Designing a nanobody against a TusA-related sulfurtransferase

The target is a TusA-related sulfurtransferase, or possibly one domain of it, and the binder is a nanobody of 122 residues.

Target sequence: MITMSESISPDETVDSRGAACPGPLMDLIGKVQDADPGTVIELQTSDSGSKGDVPEWIDEAGHELLDTVEHDDYWSIYVEKTD

Starting nanobody: QVQLQESGGGLVQPGGSLRLSCAASGFTGRFSAMSWVRQAPGEGREWVSSIVSPFGAPYYADSVKGRFTIARDNVKNTLYLLMDSLKSDDTAVYYCAKANLGYFRVEGMQYWGQGTQVTVSS

Predicted structure:
């Protein structure tokens, strides 16, 4: 069992593991566009380029990056749509 | 001021090809999307394809994947849609659209052209 001391409980999960850049970011943009303000979205990506680009997009868009959690073979990026 | 002007629509037979062009001006921000969106008579607008800056990789709706090719000429600021193997279902007005921050849902597109008609009929 992988130990996660404190987990964010997302409202939506977007599984983009296996997709190359910019696939994961495009999936996130689409989900954010569809979501209500306050929605917490977990993006799952195994692409290191996307792991870097997604936080930059979140910042430019004015949403909130809550956490990036590294797993054995992918990352979970948690974002809250702020408006 | 951002302006978008489509051209290249027309009447073709099933299995035929067309190339649409969109003359565009104005780029802002690091992330943006240029898109083709179509609307058939009596239907809602359907996203067709996008290129998202700064990456430049193309994205397609499943209904057109393998048949349509989106391309952007950054020197001429022109977006293209190469349409092959056209079907009657492809009959629609095709719009060029632009969104900041790479949004590709129709509701997030900020700038729209006037549209160009594509009719696929025998």
């Amino acid at each position: 069992m992988i130990t996660m001391s404190e987990s964010i409980s997302p409202d939506e999960t977007v599984d983009s593991r296996g997709a190359a850049c910019p696939g994961p970011l495009m999936d996130l943009i689409g989900k954010v566009q569809d979501a209500d303000p306050g929605t917490v979205i977990e993006l799952q990506t195994s692409d290191s380029g996307s792991k870097g680009d997604v936080p930059e997009w979140i910042d430019e868009a004015g949403h909130e990056l809550l956490d990036t959690v590294e797993h054995d073979d992918y990352w979970s990026i948690y974002v809250e749509k702020t408006d | 001021q951002v302006q978008l002007q489509e051209s290249g629509g027309g009447l073709v037979q099933p299995g035929g090809s067309l190339r649409l062009s969109c003359a565009a001006s104005g780029f802002t921000g690091r992330f943006s999307a240029m898109s083709w969106v179509r609307q058939a008579p009596g239907e809602g607008r359907e996203w067709v394809s996008s290129i998202v800056s700064p990456f430049g990789a193309p994205y397609y709706a499943d209904s057109v994947k393998g048949r349509f090719t989106i391309a952007r000429d950054n020197v001429k600021n022109t977006l293209y849609l190469l349409m092959d193997s056209l079907k009657s279902d492809d009959t629609a007005v095709y719009y060029c659209a632009k969104a900041n921050l790479g949004y590709f849902r129709v509701e997030g597109m900020q700038y729209w052209g006037q549209g160009t008609q594509v009719t696929v009929s025998s």

The site on the target includes loop residues C21 and P22 and two helical stretches. One carries L25, M26, I29, G30, Q33 and D34, and the other D53, E56, W57, E60 and A61. Numbering runs sequentially along each chain and follows no antibody scheme.

All structures and effects on binding described here are computed, not measured. The starting nanobody, initially the best design so far, has no reliable placement on the target.

Q: What does F31L/L101E/G102S do to the starting nanobody?

A: It scores below the start. The replacements remove an aromatic ring from CDR1 and make CDR3 more polar, but neither design docks reliably, so contacts cannot explain the difference.

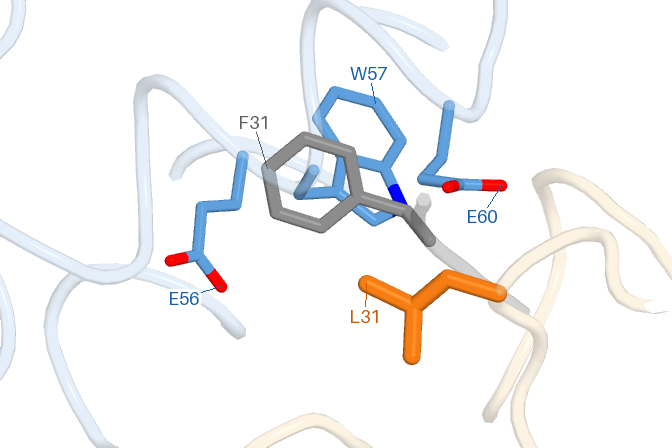
F31L near target E56, W57 and E60, with the old binder laid onto the new pose, the old side chain in gray, the new one in orange and target residues in blue. The close-ups each come from a single predicted structure, whose polar contacts are dashed; the text counts only contacts that most of the models share.

Q: How does F31R/G102W fare?

A: This variant also scores below the start. With a positive charge in CDR1 and a bulky ring in CDR3, the nanobody still has no settled position.

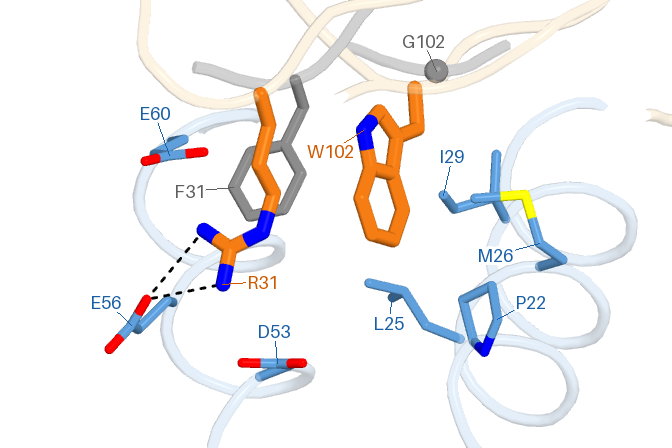
F31R/G102W with target P22, L25, M26, I29, D53, E56 and E60.

Q: What about R30E/F55N/R105H, one replacement in each CDR?

A: The result is below the start, which remains the best design so far. Two arginines and a phenylalanine are gone, but without a dependable pose their roles cannot be read.

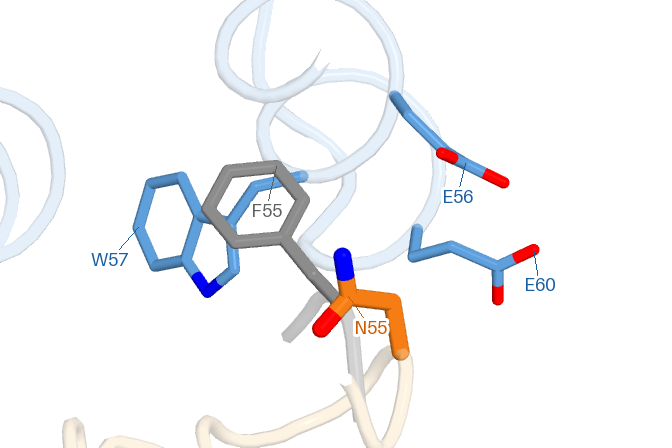
F55N near target E56, W57 and E60, with the old binder laid onto the new pose.

Q: What comes of F31P/Y59F?

A: It scores below the start. Proline restricts the CDR1 backbone and Y59F removes a hydroxyl from CDR2, while the placement remains too uncertain to suggest a cause.

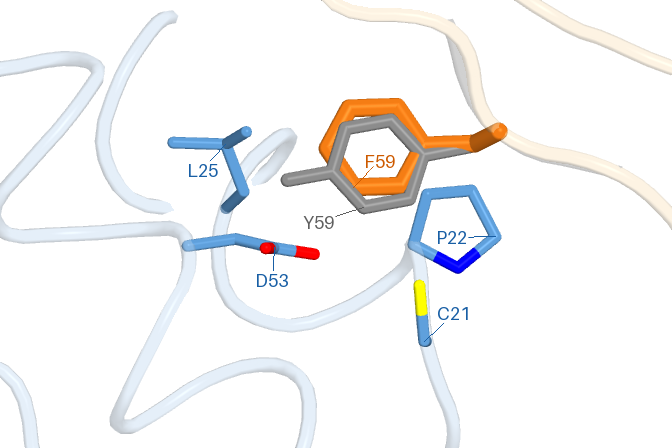
Y59F near target C21, P22, L25 and D53, with the old binder laid onto the new pose.

Q: What happens with N100D/G102L/F104I, all in CDR3?

A: It scores far above the start and becomes the best design so far. The nanobody now has a defined pose, with L102 lying against target L25, M26 and I29, and I104 also meeting M26. Binder D100 makes no lasting contact. The two aliphatic side chains plausibly help by covering this hydrophobic helix face, although this variant cannot divide the credit among its replacements.

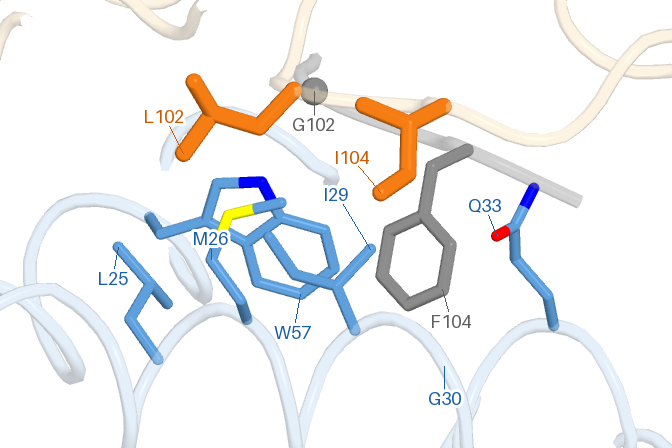
G102L/F104I with target L25, M26, I29, G30, Q33 and W57.

Q: How does M34D/G56D/L101N compare with that design?

A: It scores below it. In CDR3, L101 rests against target W57, E60 and A61 and forms a backbone hydrogen bond to W57. Asparagine keeps only the bond. Packing also disappears between binder R30, L102 and Y103 and target E56, L25 and W57, respectively. These losses may explain the drop, though the new aspartates, which make no steady target contact, could matter indirectly.

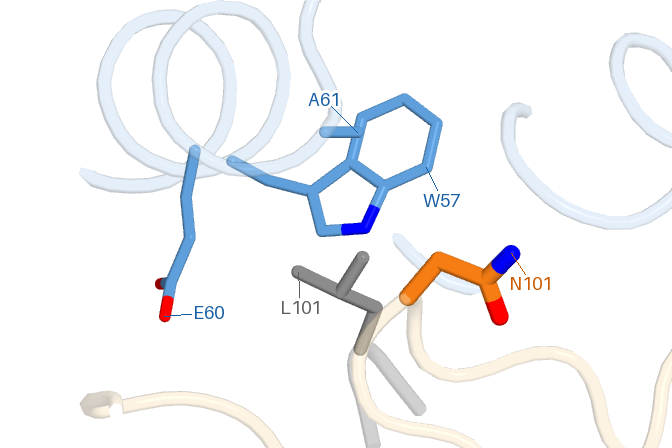
L101N beside target W57, E60 and A61.

Q: What is the effect of L101V/R105K?

A: The pair scores below the best design so far. Lysine preserves arginine's contacts, including the hydrogen bond to the target G30 backbone and the salt bridge with D34, and adds a backbone hydrogen bond to Q33. Valine still touches target W57 and A61 but loses E60 and the hydrogen bond to W57. That makes L101V the likelier cause, though contacts shift elsewhere too.

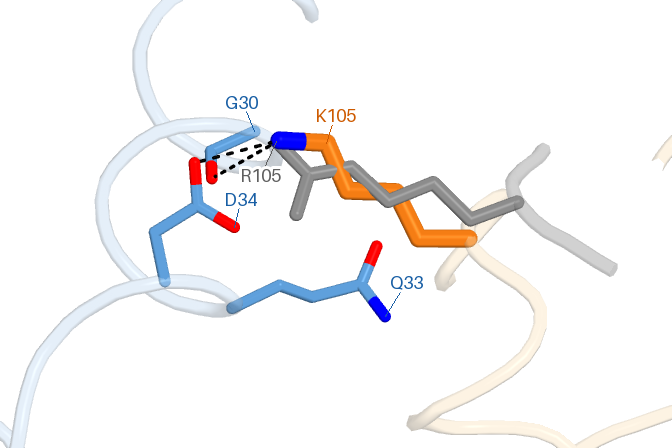
R105K beside target G30, Q33 and D34.

Q: Where does V52I/D100N/I104K land?

A: It scores below the best design so far, and its pose becomes uncertain. Binder V52 in CDR2 and I104 in CDR3 both lean on target M26 before the change. Extra bulk or a charge may be unwelcome beside that methionine, but the return to N100 could also contribute.

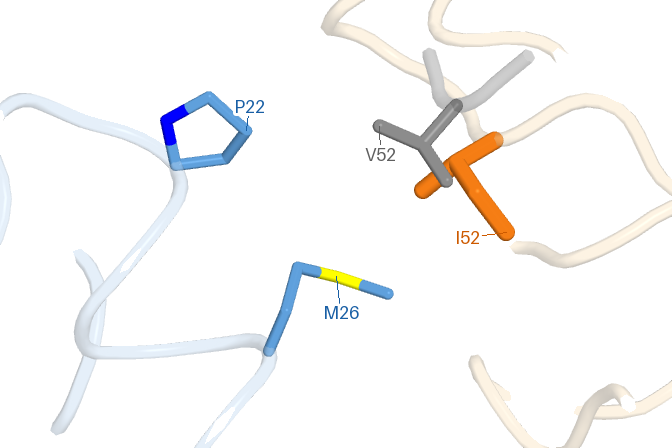
V52I beside target P22 and M26.

Q: What does L101I do on its own?

A: Isoleucine scores below leucine. It keeps contact with target A61 but loses W57, including the backbone hydrogen bond, and E60. Neighboring binder L102 comes off target L25 and M26, and new CDR1 contacts apparently do not compensate. Isoleucine and valine both branch next to the backbone and both lose that bond, suggesting that shape matters here as well as hydrophobicity.

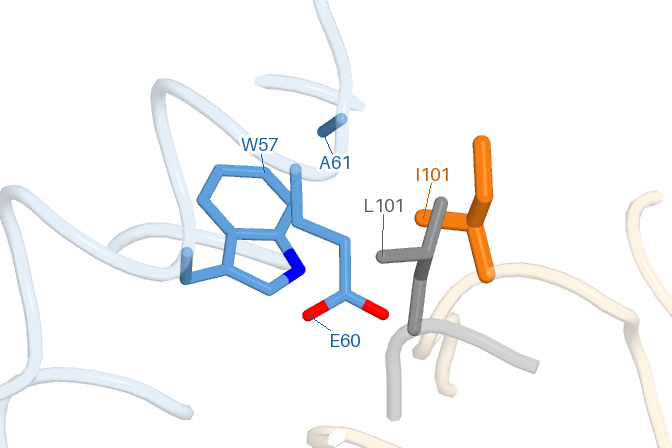
L101I beside target W57, E60 and A61.

Q: And L102G, which restores the starting residue?

A: It scores below the best design so far. Where leucine covers target L25, M26 and I29, glycine only grazes M26 and I29. This single replacement supports the idea that the leucine supplies part of the earlier CDR3 gain.

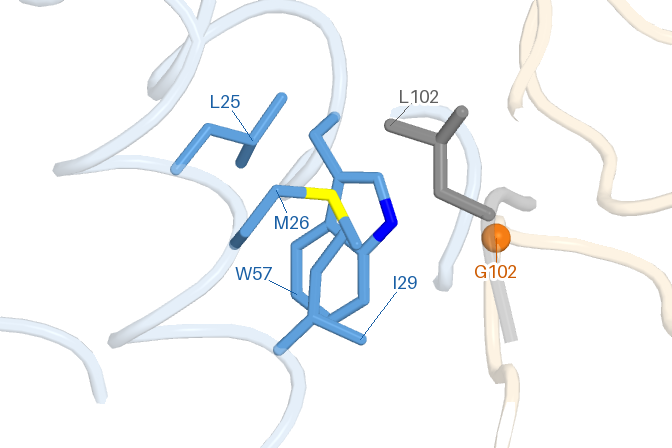
L102G with target L25, M26, I29 and W57.

Q: How does the design respond to Y103R?

A: It scores about level, and tyrosine is kept. The CDR3 ring lies against target I29, Q33 and W57, whereas arginine only brushes Q33. The contacts do not explain why losing this packing costs so little.

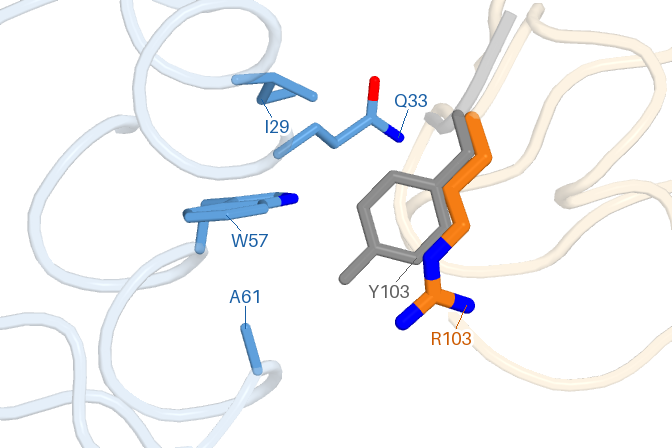
Y103R with target I29, Q33, W57 and A61.

Q: What follows from F31I/A57R/Y103H?

A: This variant scores far below the best design so far and no longer docks reliably. Beforehand, binder F31 meets target E56, W57 and E60, binder A57 sits against target P22, and binder Y103 spans target I29, Q33 and W57. Arginine may crowd the proline while the other replacements uncover the tryptophan, but these effects cannot be separated.

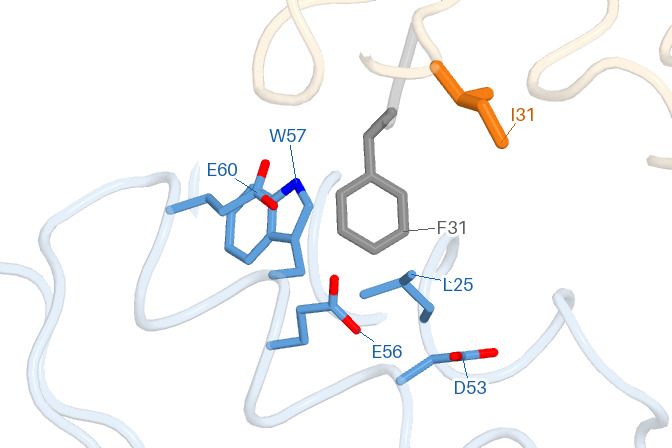
F31I near target L25, D53, E56, W57 and E60, with the variant laid onto the earlier design's pose.

Q: How does R30Y/F55K/R105Y turn out?

A: It too scores far below the best design so far, with no dependable pose. It removes the salt bridges from binder R30 to target D53 and E56, and from binder R105 to target D34. It also puts a charge where the F55 ring of CDR2 covers target C21, P22, L25 and D53. Any of these could contribute.

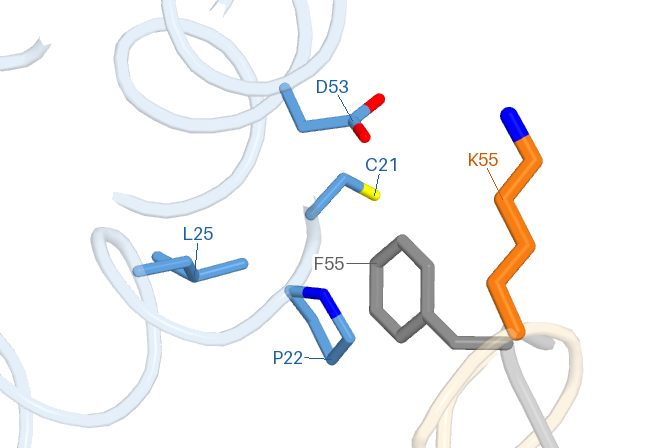
F55K near target C21, P22, L25 and D53, with the variant laid onto the earlier design's pose.

Q: What about G29S/R30Y in CDR1?

A: It scores above the best design so far, and both replacements are carried forward. Binder position 29 has no steady contact before or after, and Y30 only skims target E56, giving up arginine's salt bridges to D53 and E56. The contacts leave the gain unexplained, but those bridges appear dispensable, which points toward F55K or R105Y in the previous drop.

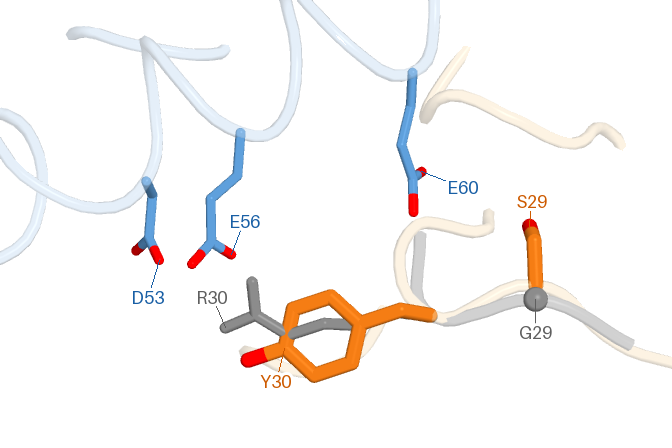
G29S/R30Y with target D53, E56 and E60.

Q: What does V52Q do in CDR2?

A: Glutamine scores far below valine. Both touch target M26, while target L25 loses binder L102 and gains binder F31, and binder Y30 adds a backbone hydrogen bond to target E60. These shifts hardly account for so large a fall. One possibility is the cost of burying a polar amide against methionine.

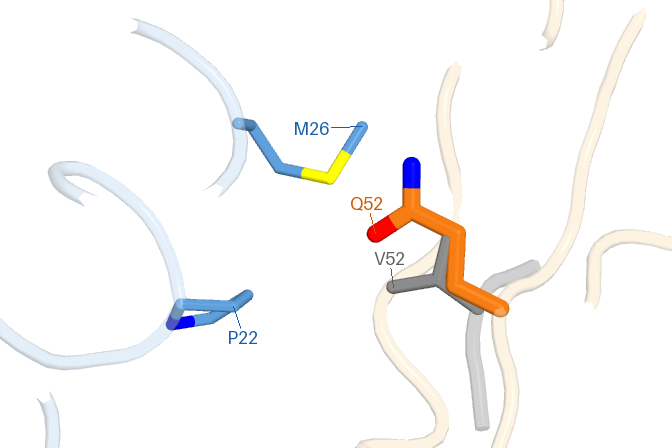
V52Q beside target P22 and M26.

Q: What does G108S do in CDR3?

A: It scores far above the best design so far and takes its place. Glycine has no lasting contact, whereas serine hydrogen-bonds to target Q33, and binder R105 gains a hydrogen bond to the same residue. The small hydroxyl side chain probably helps organize a polar network around this glutamine.

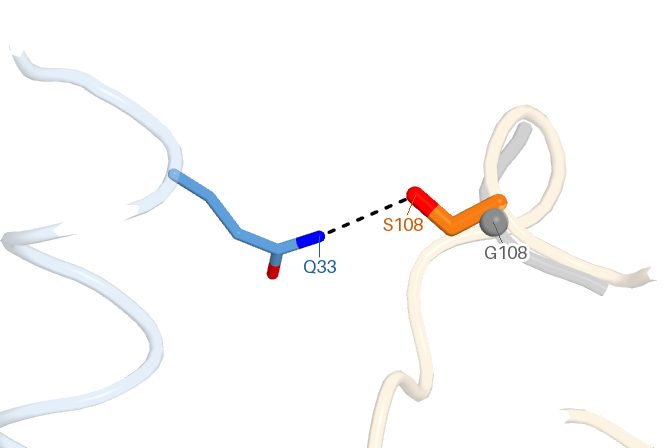
G108S beside target Q33.

Q: How does F55L/S108A compare?

A: The variant scores far below the best design so far. Leucine keeps the ring's contacts with target C21 and P22 but does not reach L25 or D53. Alanine, lacking a hydroxyl, loses the hydrogen bond to target Q33 and makes only glancing contact. Either loss, or both, may be responsible.

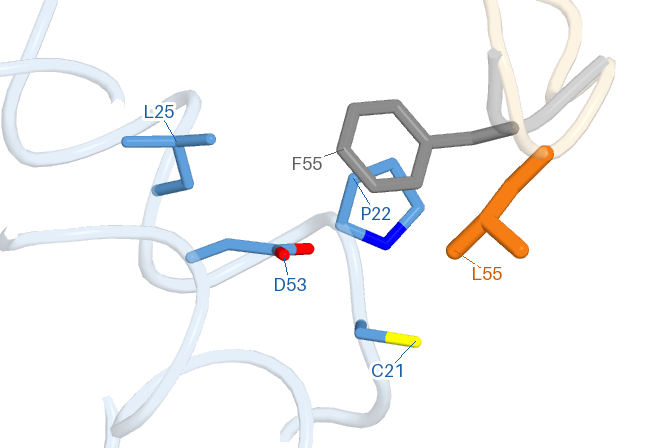
F55L with target C21, P22, L25 and D53.

Q: What is the result of R105H alone?

A: Histidine scores far below arginine. R105 hydrogen-bonds to target Q33 and the G30 backbone and forms a salt bridge with D34, whereas histidine scarcely reaches Q33. Binder I104 also loses target M26. Shorter and mostly uncharged, histidine seems unable to span a patch that both arginine and lysine can reach.

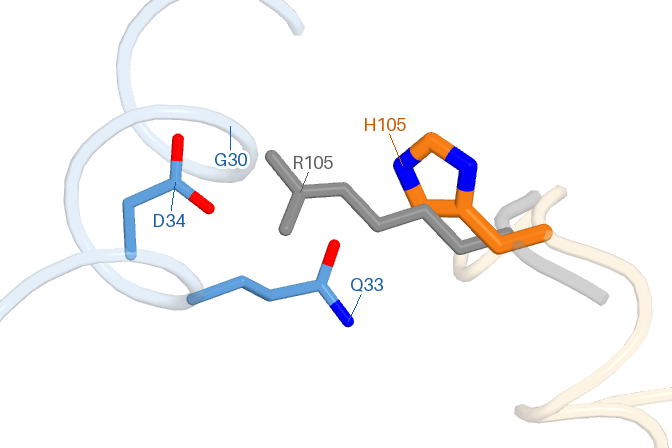
R105H beside target G30, Q33 and D34.

The best design overall carries G29S/R30Y/N100D/G102L/F104I/G108S. It scores far above the start, and its interface is predicted with confidence.

Final nanobody: QVQLQESGGGLVQPGGSLRLSCAASGFTSYFSAMSWVRQAPGEGREWVSSIVSPFGAPYYADSVKGRFTIARDNVKNTLYLLMDSLKSDDTAVYYCAKADLLYIRVESMQYWGQGTQVTVSS

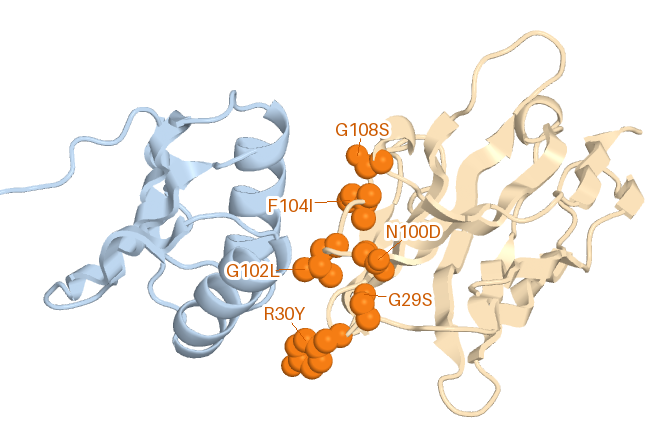
The final complex, with the target in pale blue, the binder in pale orange and side chains that differ from the start as orange spheres.

Against this target, the predictions favor hydrophobic cover for L25, M26, I29 and W57. On the binder, that means leucine at 101 and 102, supported by valine at 52 and isoleucine at 104 against target M26. Binder F55 reaches from the target's C21 and P22 loop to D53, with binder A57 beside P22, and binder F31 lies on target E56 and W57. The evidence for these three, and for I104, comes only from combined replacements.

At the polar edge formed by target G30, Q33 and D34, the predictions favor a long, positive side chain at binder position 105 and a small hydrogen-bonding serine at 108. Binder positions 30 and 103 look more tolerant. For predicted binding, the choices to avoid are branching next to the backbone at 101, glycine at 102, glutamine at 52 and histidine at 105, along with trimming F55 and S108 together.